# A minibinder against ribonuclease VapC

The target is ribonuclease VapC: MLLLDVNVLIYANRLDAVRHEDYRRWVLGVVGGDEPYAVSDFVINGYLRIVTDRRIYKNPTKLEEALLFADGIRNQEHAVVINPGGRHWSIFNDLCRQADAKGKLVPDAYLAALAIEHRCEFISTDRDFGRFPGLRWRRPLG

The starting design is a 91-residue minibinder: MTKEEIKAEIRKEADELLKEMLKAVPKVGSYAVLFGGITTGFAVLSAKYKKEAKKVSPEAYESVVKLLAKSLIEVMDKVHKAFKEYLAAKQ

Predicted starting complex, target first:
Amino acid sequence: MLLLDVNVLIYANRLDAVRHEDYRRWVLGVVGGDEPYAVSDFVINGYLRIVTDRRIYKNPTKLEEALLFADGIRNQEHAVVINPGGRHWSIFNDLCRQADAKGKLVPDAYLAALAIEHRCEFISTDRDFGRFPGLRWRRPLG
Amino acid sequence: MTKEEIKAEIRKEADELLKEMLKAVPKVGSYAVLFGGITTGFAVLSAKYKKEAKKVSPEAYESVVKLLAKSLIEVMDKVHKAFKEYLAAKQ
């Protein structure tokens, strides 16, 4: 089951994103298919925070519009909303120690632990995810 | 329904959604809203016709899933193009 990172959603949403058309088509392949994919509200939270931020975008996405995009990702029959379970804290703690996760790496360790706990393949353009033992990670666009 | 009847209904409903979304482009003026509307519309259409295709055969199911995925991408591509044209005309 795939778990999509924040930047994959941003690139699919915003026309001014790098390789937007490629990411849009890739995300639509997941959403429009029949294989289950994971949705984390931690990822959705990150997407909403970034696309609405005037410090990041001259023309930020309006909140209601970003929420409608998020609904389009979450409201598929084969979308599986996942949350930290009983093993998440232990896995997260081990990942933080093994990768020396500080500052901006802490959220990455949190997502890596979530993917490991739920047996997801984590889909991200961020090479830092290669630092986490036991994480199956790849880029969507080779 | 037969596999071919299911596929015909998918093409018809996808074309209807496309026409609705194209009319919405200048009224909405937001790619995020158009994206959300198209993906939500296809979620409903997909759930309906995947269920029907499962009753026919595994082969019909696979064929219908492929058509649904292709149709979603085609509708989004056309609306994306229309939205870019709308933005250019506003400048």
């Amino acid at each position: 089951m795939l778990l999509l990172d924040v930047n994959v959603l941003i690139y699919a949403n915003r026309l001014d994103a790098v390789r937007h058309e490629d990411y849009r088509r890739w995300v639509l392949g997941v959403v429009g298919g029949d294989e289950p994919y994971a949705v984390s509200d931690f990822v959705i939270n990150g997407y909403l925070r970034i696309v609405t931020d005037r410090r990041i975008y001259k023309n930020p996405t309006k909140l209601e519009e970003a929420l409608l995009f998020a609904d389009g990702i979450r409201n598929q029959e084969h979308a599986v909303v996942i949350n930290p379970g009983g093993r998440h804290w232990s896995i997260f703690n081990d990942l933080c120690r093994q990768a020396d996760a500080k500052g901006k790496l802490v959220p990455d360790a949190y997502l890596a632990a979530l993917a490991i706990e739920h047996r997801c393949e984590f889909i991200s353009t961020d090479r830092d995810f290669g630092r986490f033992p036991g994480l199956r990670w790849r880029r969507p666009l080779g | 329904m037969t596999k071919e009847e299911i596929k015909a209904e998918i093409r018809k409903e996808a074309d209807e959604l496309l026409k609705e979304m194209l009319k919405a482009v200048p009224k909405v003026g937001s790619y995020a809203v158009l994206f959300g509307g198209i993906t939500t519309g296809f979620a409903v259409l997909s759930a309906k016709y995947k269920k029907e295709a499962k009753k026919v055969s595994p082969e019909a199911y696979e064929s219908v899933v492929k058509l649904l995925a292709k149709s979603l991408i085609e509708v989004m591509d056309k609306v994306h193009k229309a939205f870019k044209e709308y933005l250019a005309a506003k400048q």

The site on VapC is mostly helical. Its nonpolar surface includes L28, V31, F69, G72 and I73, with L15 contributed by a loop. Charge comes from E21, R24 and R25 on one helix, and from D34, K62 and E65 elsewhere. The binder meets this surface with its second and third helices and the loop leading into helix 2.

All structures and binding effects here are computed, so however plausible, they remain unmeasured predictions. Each variant carries a mutation in the binder and is compared with the current lead, which is initially the starting design.

## The helical face around VapC R24 and G72

Binder H80, on helix 3, rests against target E21 and R24. H80D leaves predicted binding essentially unchanged. The aspartate forms a salt bridge with target R24 but also sits near the negative charge of E21, so attraction and repulsion may cancel.

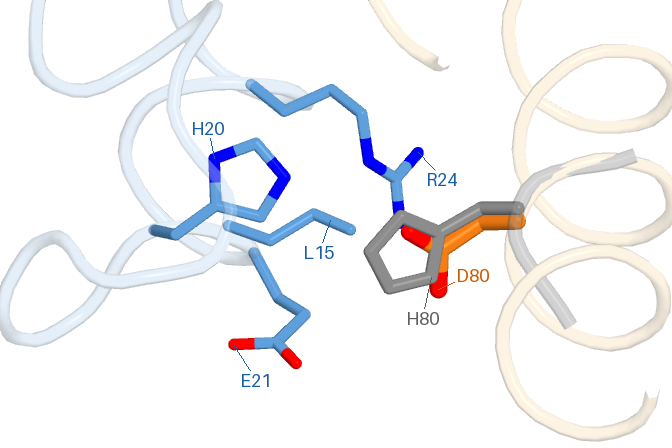
H80D, with the old side chain in gray, the new one in orange, and target L15, H20, E21 and R24 in blue. Only one of the repeated predictions is pictured each time, with dashes for its possible hydrogen bonds; the text counts only contacts that most of the models share.

On helix 2, binder T39 lies against target G72 and makes a backbone hydrogen bond to Q76. With T39S, binding is expected to stay level with the current lead. Serine keeps these interactions, which suggests that the threonine methyl group contributes little.

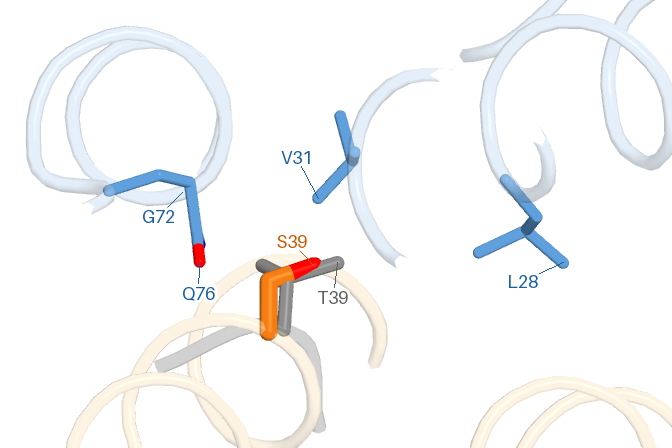
T39S with target L28, V31, G72 and Q76.

Binder F35 contacts target L28 and F69. The F35Q variant is predicted to bind about as well. Glutamine gives up target L28, keeps F69, and hydrogen-bonds to N13 and the backbone of A12. These polar contacts may compensate for the missing ring, although contacts also shift elsewhere.

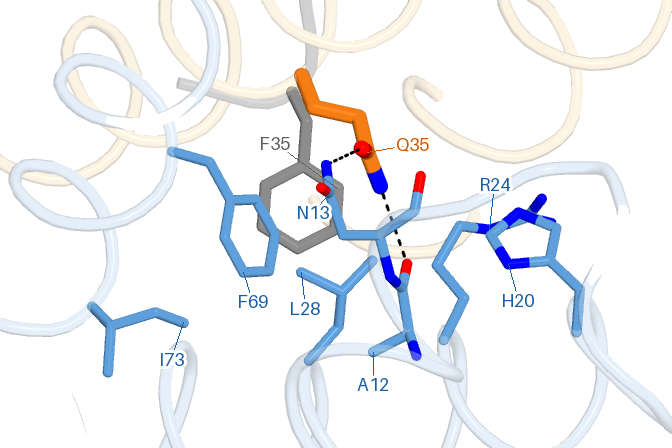
F35Q among target residues including A12, N13, L28 and F69.

Binder K84 forms a salt bridge with target E21. K84L comes out as a neutral change in the prediction. Leucine only grazes that glutamate, so the salt bridge appears dispensable.

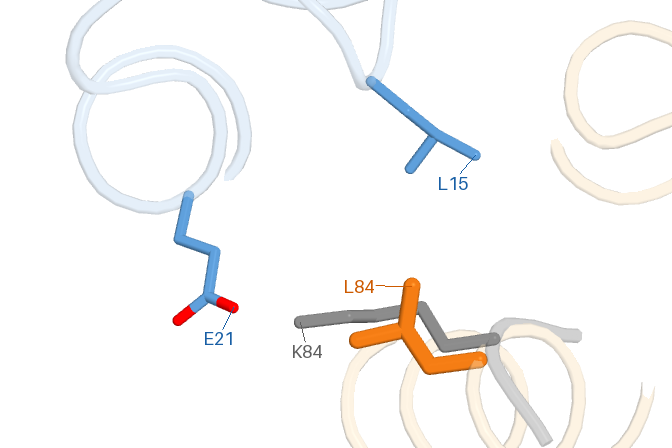
K84L beside target L15 and E21.

Binder D77 makes salt bridges with target R24 and R25. The D77Q variant is predicted to bind less tightly than the current lead. The binder can no longer be placed reliably on VapC, so there are no new contacts to interpret. Loss of the negative charge facing the arginines is a likely cause.

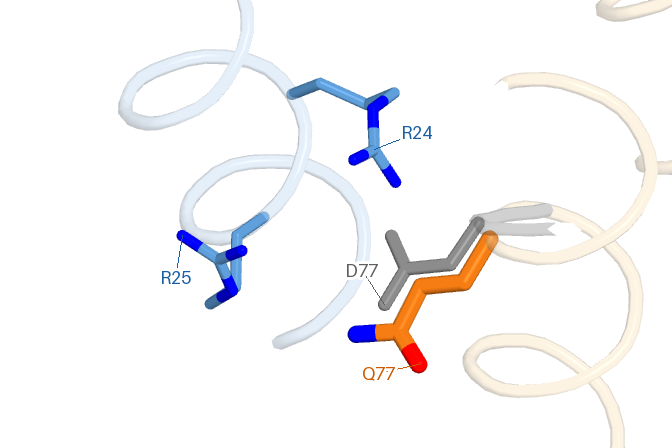
D77Q with target R24 and R25.

T39N returns to the binder threonine that meets target G72 and Q76. The mutation weakens predicted binding, and again the arrangement of the complex is uncertain. Since serine is tolerated, the larger amide may fit poorly where the helix approaches the target glycine.

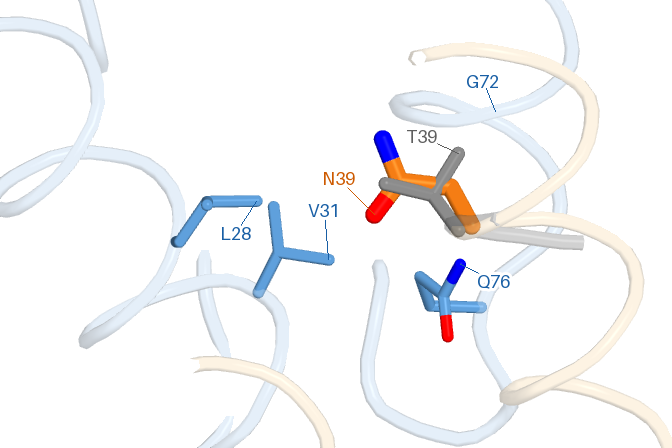
T39N with target L28, V31, G72 and Q76.

Next door, binder T40 only just reaches target G72. With T40L, binding is expected to increase. Leucine settles against target D71 and G72, probably filling space that threonine leaves open, although binder Y61 loses its hydrogen bond to target D34. T40L is carried forward as the current lead.

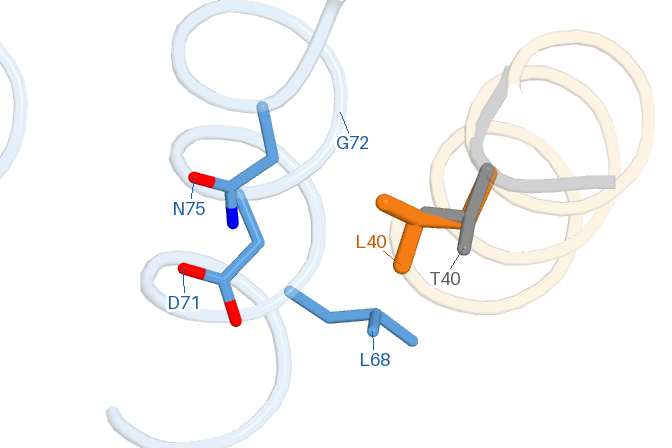
T40L with target L68, D71, G72 and N75.

Binder G37 makes only glancing contact with target L68. The G37F variant is predicted to bind about as well as the current lead. The ring lies on target L68, while binder K84 loses its salt bridge to target E21. Added contact apparently brings no net benefit here, and glycine stays.

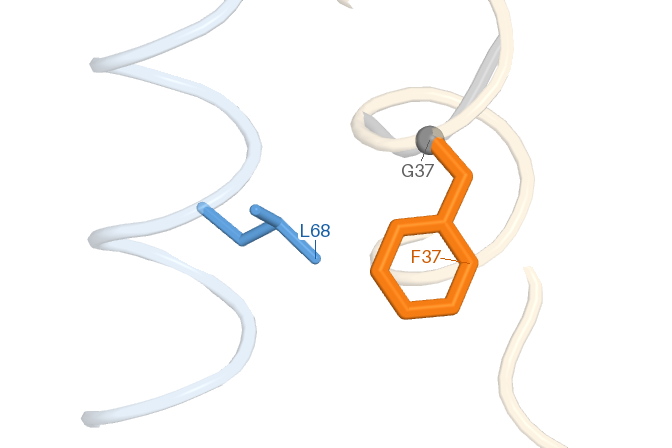
G37F beside target L68.

D77T replaces the binder aspartate paired with target R24 and R25. The predicted result is a setback. Threonine scarcely reaches target R24, and gains elsewhere, including a restored hydrogen bond from binder Y61 to target D34, do not compensate. Uncharged replacements of different shapes both fare worse, which points to the charge as the useful feature.

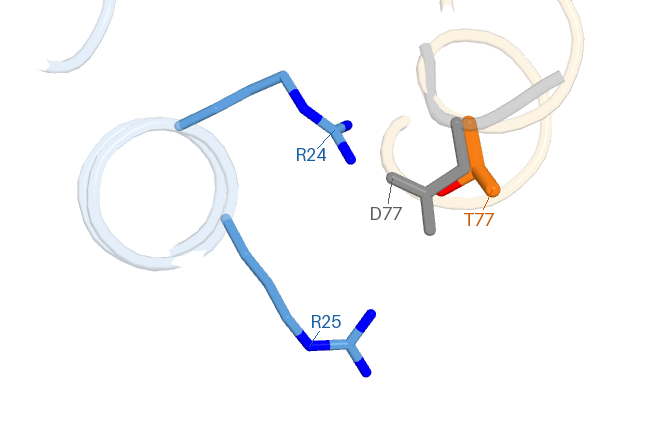
D77T with target R24 and R25.

## The surfaces around VapC E65 and L28

Binder V33, early in helix 2, touches target E65 and L68. The V33A variant is predicted to bind more tightly than the current lead. Alanine keeps only the contact with target E65, and binder Y31 picks up target N13. A smaller side chain may let this end of the helix seat more comfortably. V33A joins T40L in the current lead.

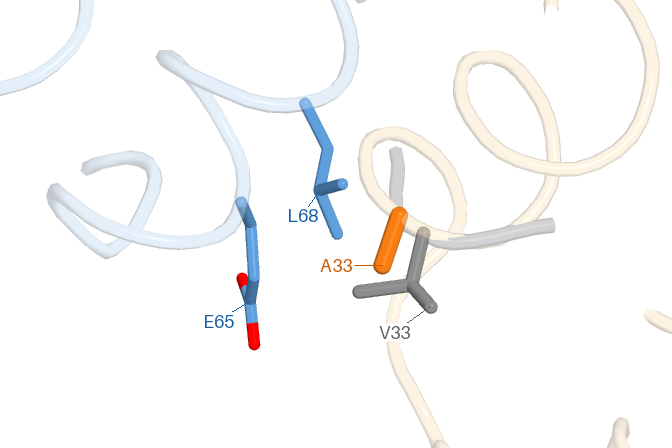
V33A beside target E65 and L68.

Binder M76 extends from helix 3 across target R24 and L28. M76L sharply weakens predicted binding. Leucine retains target L28 but loses R24, and binder Y31 loses its hydrogen bonds to target H20 and R24 and its contact with N13. The long, flexible methionine probably fits a space that a branched side chain cannot occupy without disturbing its neighbours.

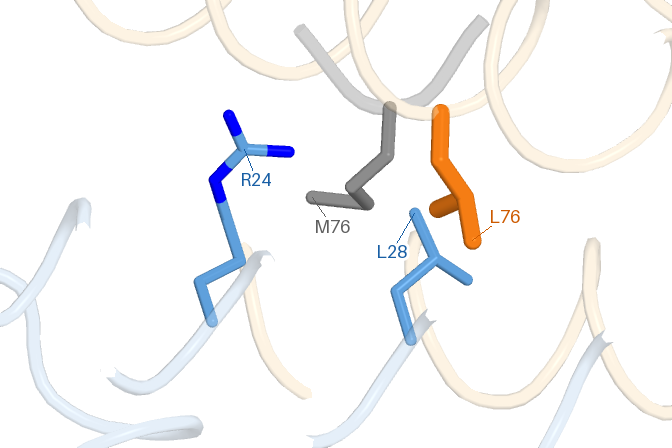
M76L with target R24 and L28.

Binder L72 also leans on target L28. With L72R, binding is expected to stay level. Arginine preserves that contact and reaches target G32, hydrogen-bonding to its backbone. Its aliphatic stem seems to stand in for leucine, while the new bond may only repay the cost of taking a charge partly out of water. The mutation is not kept.

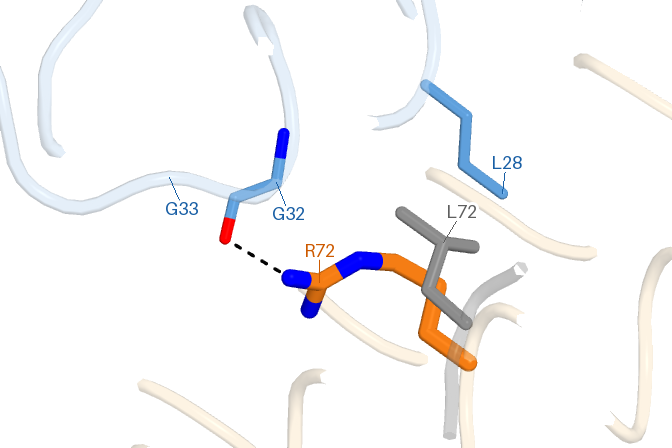
L72R with target L28, G32 and G33.

Binder G29, in the loop before helix 2, has no persistent contact with VapC. The G29D variant is predicted to bind better. Aspartate lies against target K62 and forms a salt bridge with it, while binder D29 and S30 make backbone hydrogen bonds to target E65. Anchoring the loop plausibly outweighs the repulsion from that nearby glutamate. The current lead becomes G29D/V33A/T40L.

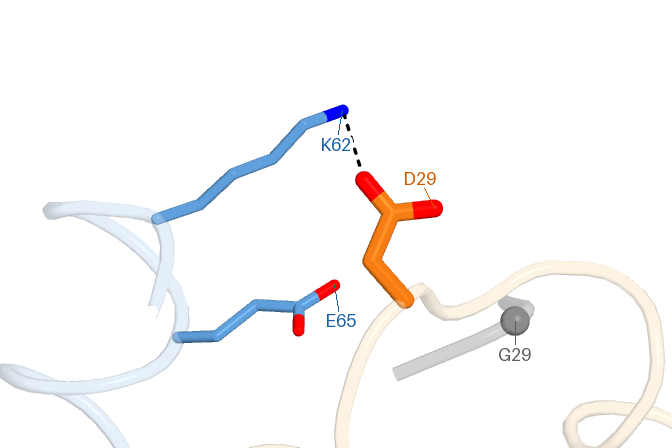
G29D beside target K62 and E65.

## The regions near VapC N13, L15 and E77

Binder L87, near the end of helix 3, brushes target L15. L87I is computed to be a neutral change and is not kept. Isoleucine has no lasting contact with the target, consistent with a peripheral position that contributes little.

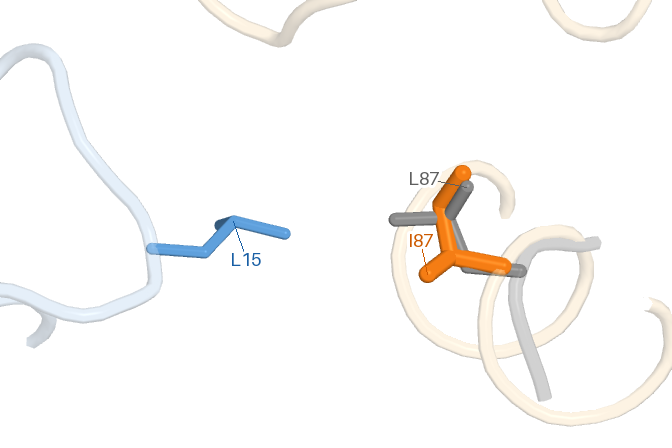
L87I with target L15.

Binder Y31 sits among target N13, L15, H20 and R24. The Y31F variant is predicted to bind about as tightly as the current lead. Phenylalanine touches the same residues, suggesting that the ring matters more than the hydroxyl in this background. The current lead retains tyrosine.

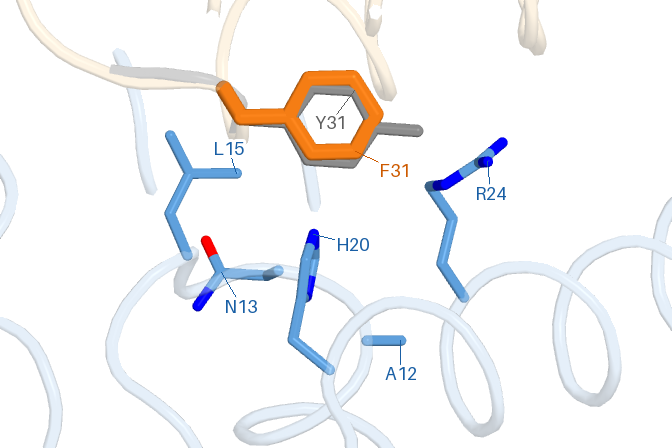
Y31F among target A12, N13, L15, H20 and R24.

Binder A47, farther along helix 2, is only marginally in contact with target E77. A47R weakens predicted binding. Arginine lies against target E77 and hydrogen-bonds to the backbone of N75, but binder D29 loses its interactions with target K62 and E65. Accommodating the arginine may shift the binder enough to release that distant loop.

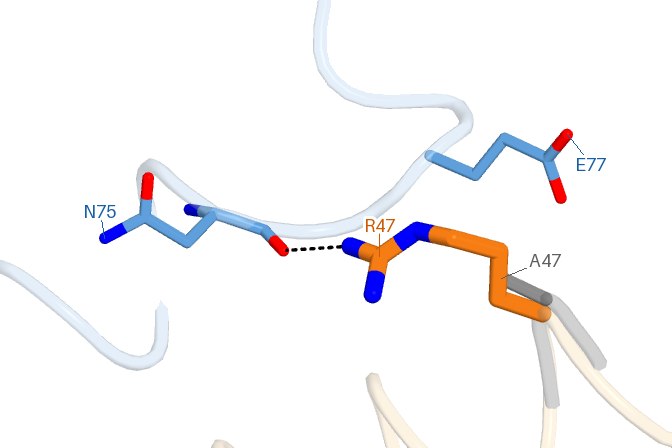
A47R beside target N75 and E77.

A47F replaces the same binder alanine at the edge of target E77. Binding is expected to stay level with the current lead. The ring hardly engages that glutamate, and binder D29 keeps its contacts, so bulk alone is unlikely to explain the arginine result. Alanine stays.

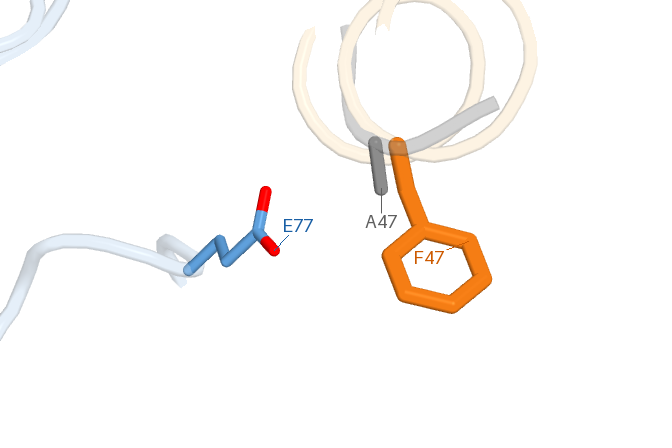
A47F beside target E77.

Binder F83, on helix 3, rests on target L15. The F83Y variant is predicted to bind worse. Tyrosine still meets target L15, though binder K84 no longer does. A hydroxyl may be unwelcome beside this nonpolar residue, but the contacts do not clearly explain the loss.

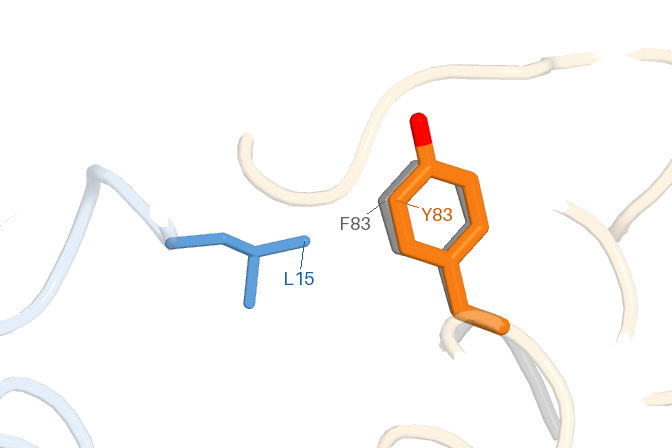
F83Y with target L15.

Binder A32, near the start of helix 2, lies against target F69. A32W is predicted to be a large setback. Tryptophan contacts target I10, N13, Y47, V51, T61 and F69 and hydrogen-bonds to the backbone of N13. Meanwhile, binder Y31 loses target L15 and H20, and binder F35 loses target I73. The bulky indole probably wedges itself in at the expense of the surrounding fit.

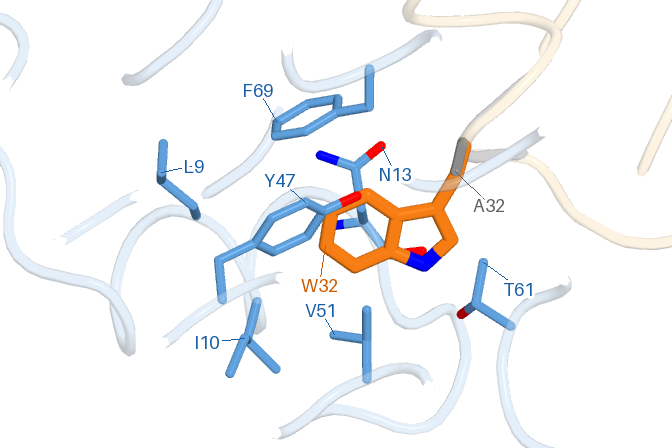
A32W among target residues including I10, N13, Y47, V51, T61 and F69.

## The interface as a whole

The best design overall is G29D/V33A/T40L, which has a confidently modelled interface and is predicted to bind far better than the start.

Its sequence is: MTKEEIKAEIRKEADELLKEMLKAVPKVDSYAALFGGITLGFAVLSAKYKKEAKKVSPEAYESVVKLLAKSLIEVMDKVHKAFKEYLAAKQ

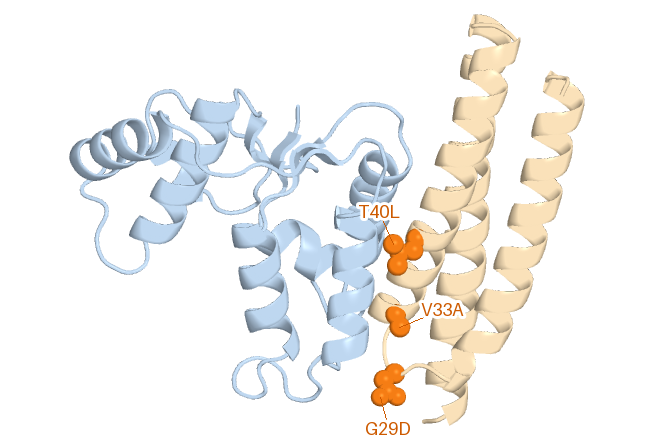
The whole complex, with VapC in pale blue, the binder in pale orange, and the side chains changed by G29D/V33A/T40L as orange spheres.

The predictions favor acidic binder residues opposite particular basic residues of VapC: D77 against target R24 and R25, and D29 against target K62. Other charge pairs seem to matter less, since removing the salt bridge at binder position 84 or adding one at 80 changes little.

Along binder helix 2, they favor a close match of size: alanine at 32 and 33, threonine or serine at 39, and leucine at 40 to reach target D71 and G72. Either tyrosine or phenylalanine serves at binder position 31, and position 35 accepts glutamine as well as phenylalanine. On helix 3, they favor methionine at 76 over target L28 and phenylalanine at 83 against target L15.

The changes they disfavor most are tryptophan at binder position 32 and leucine at 76, followed by an uncharged residue at 77, asparagine at 39, arginine at 47 and tyrosine at 83. In these models, even a conservative swap can be costly, and a new contact has to be weighed against what it displaces elsewhere on VapC.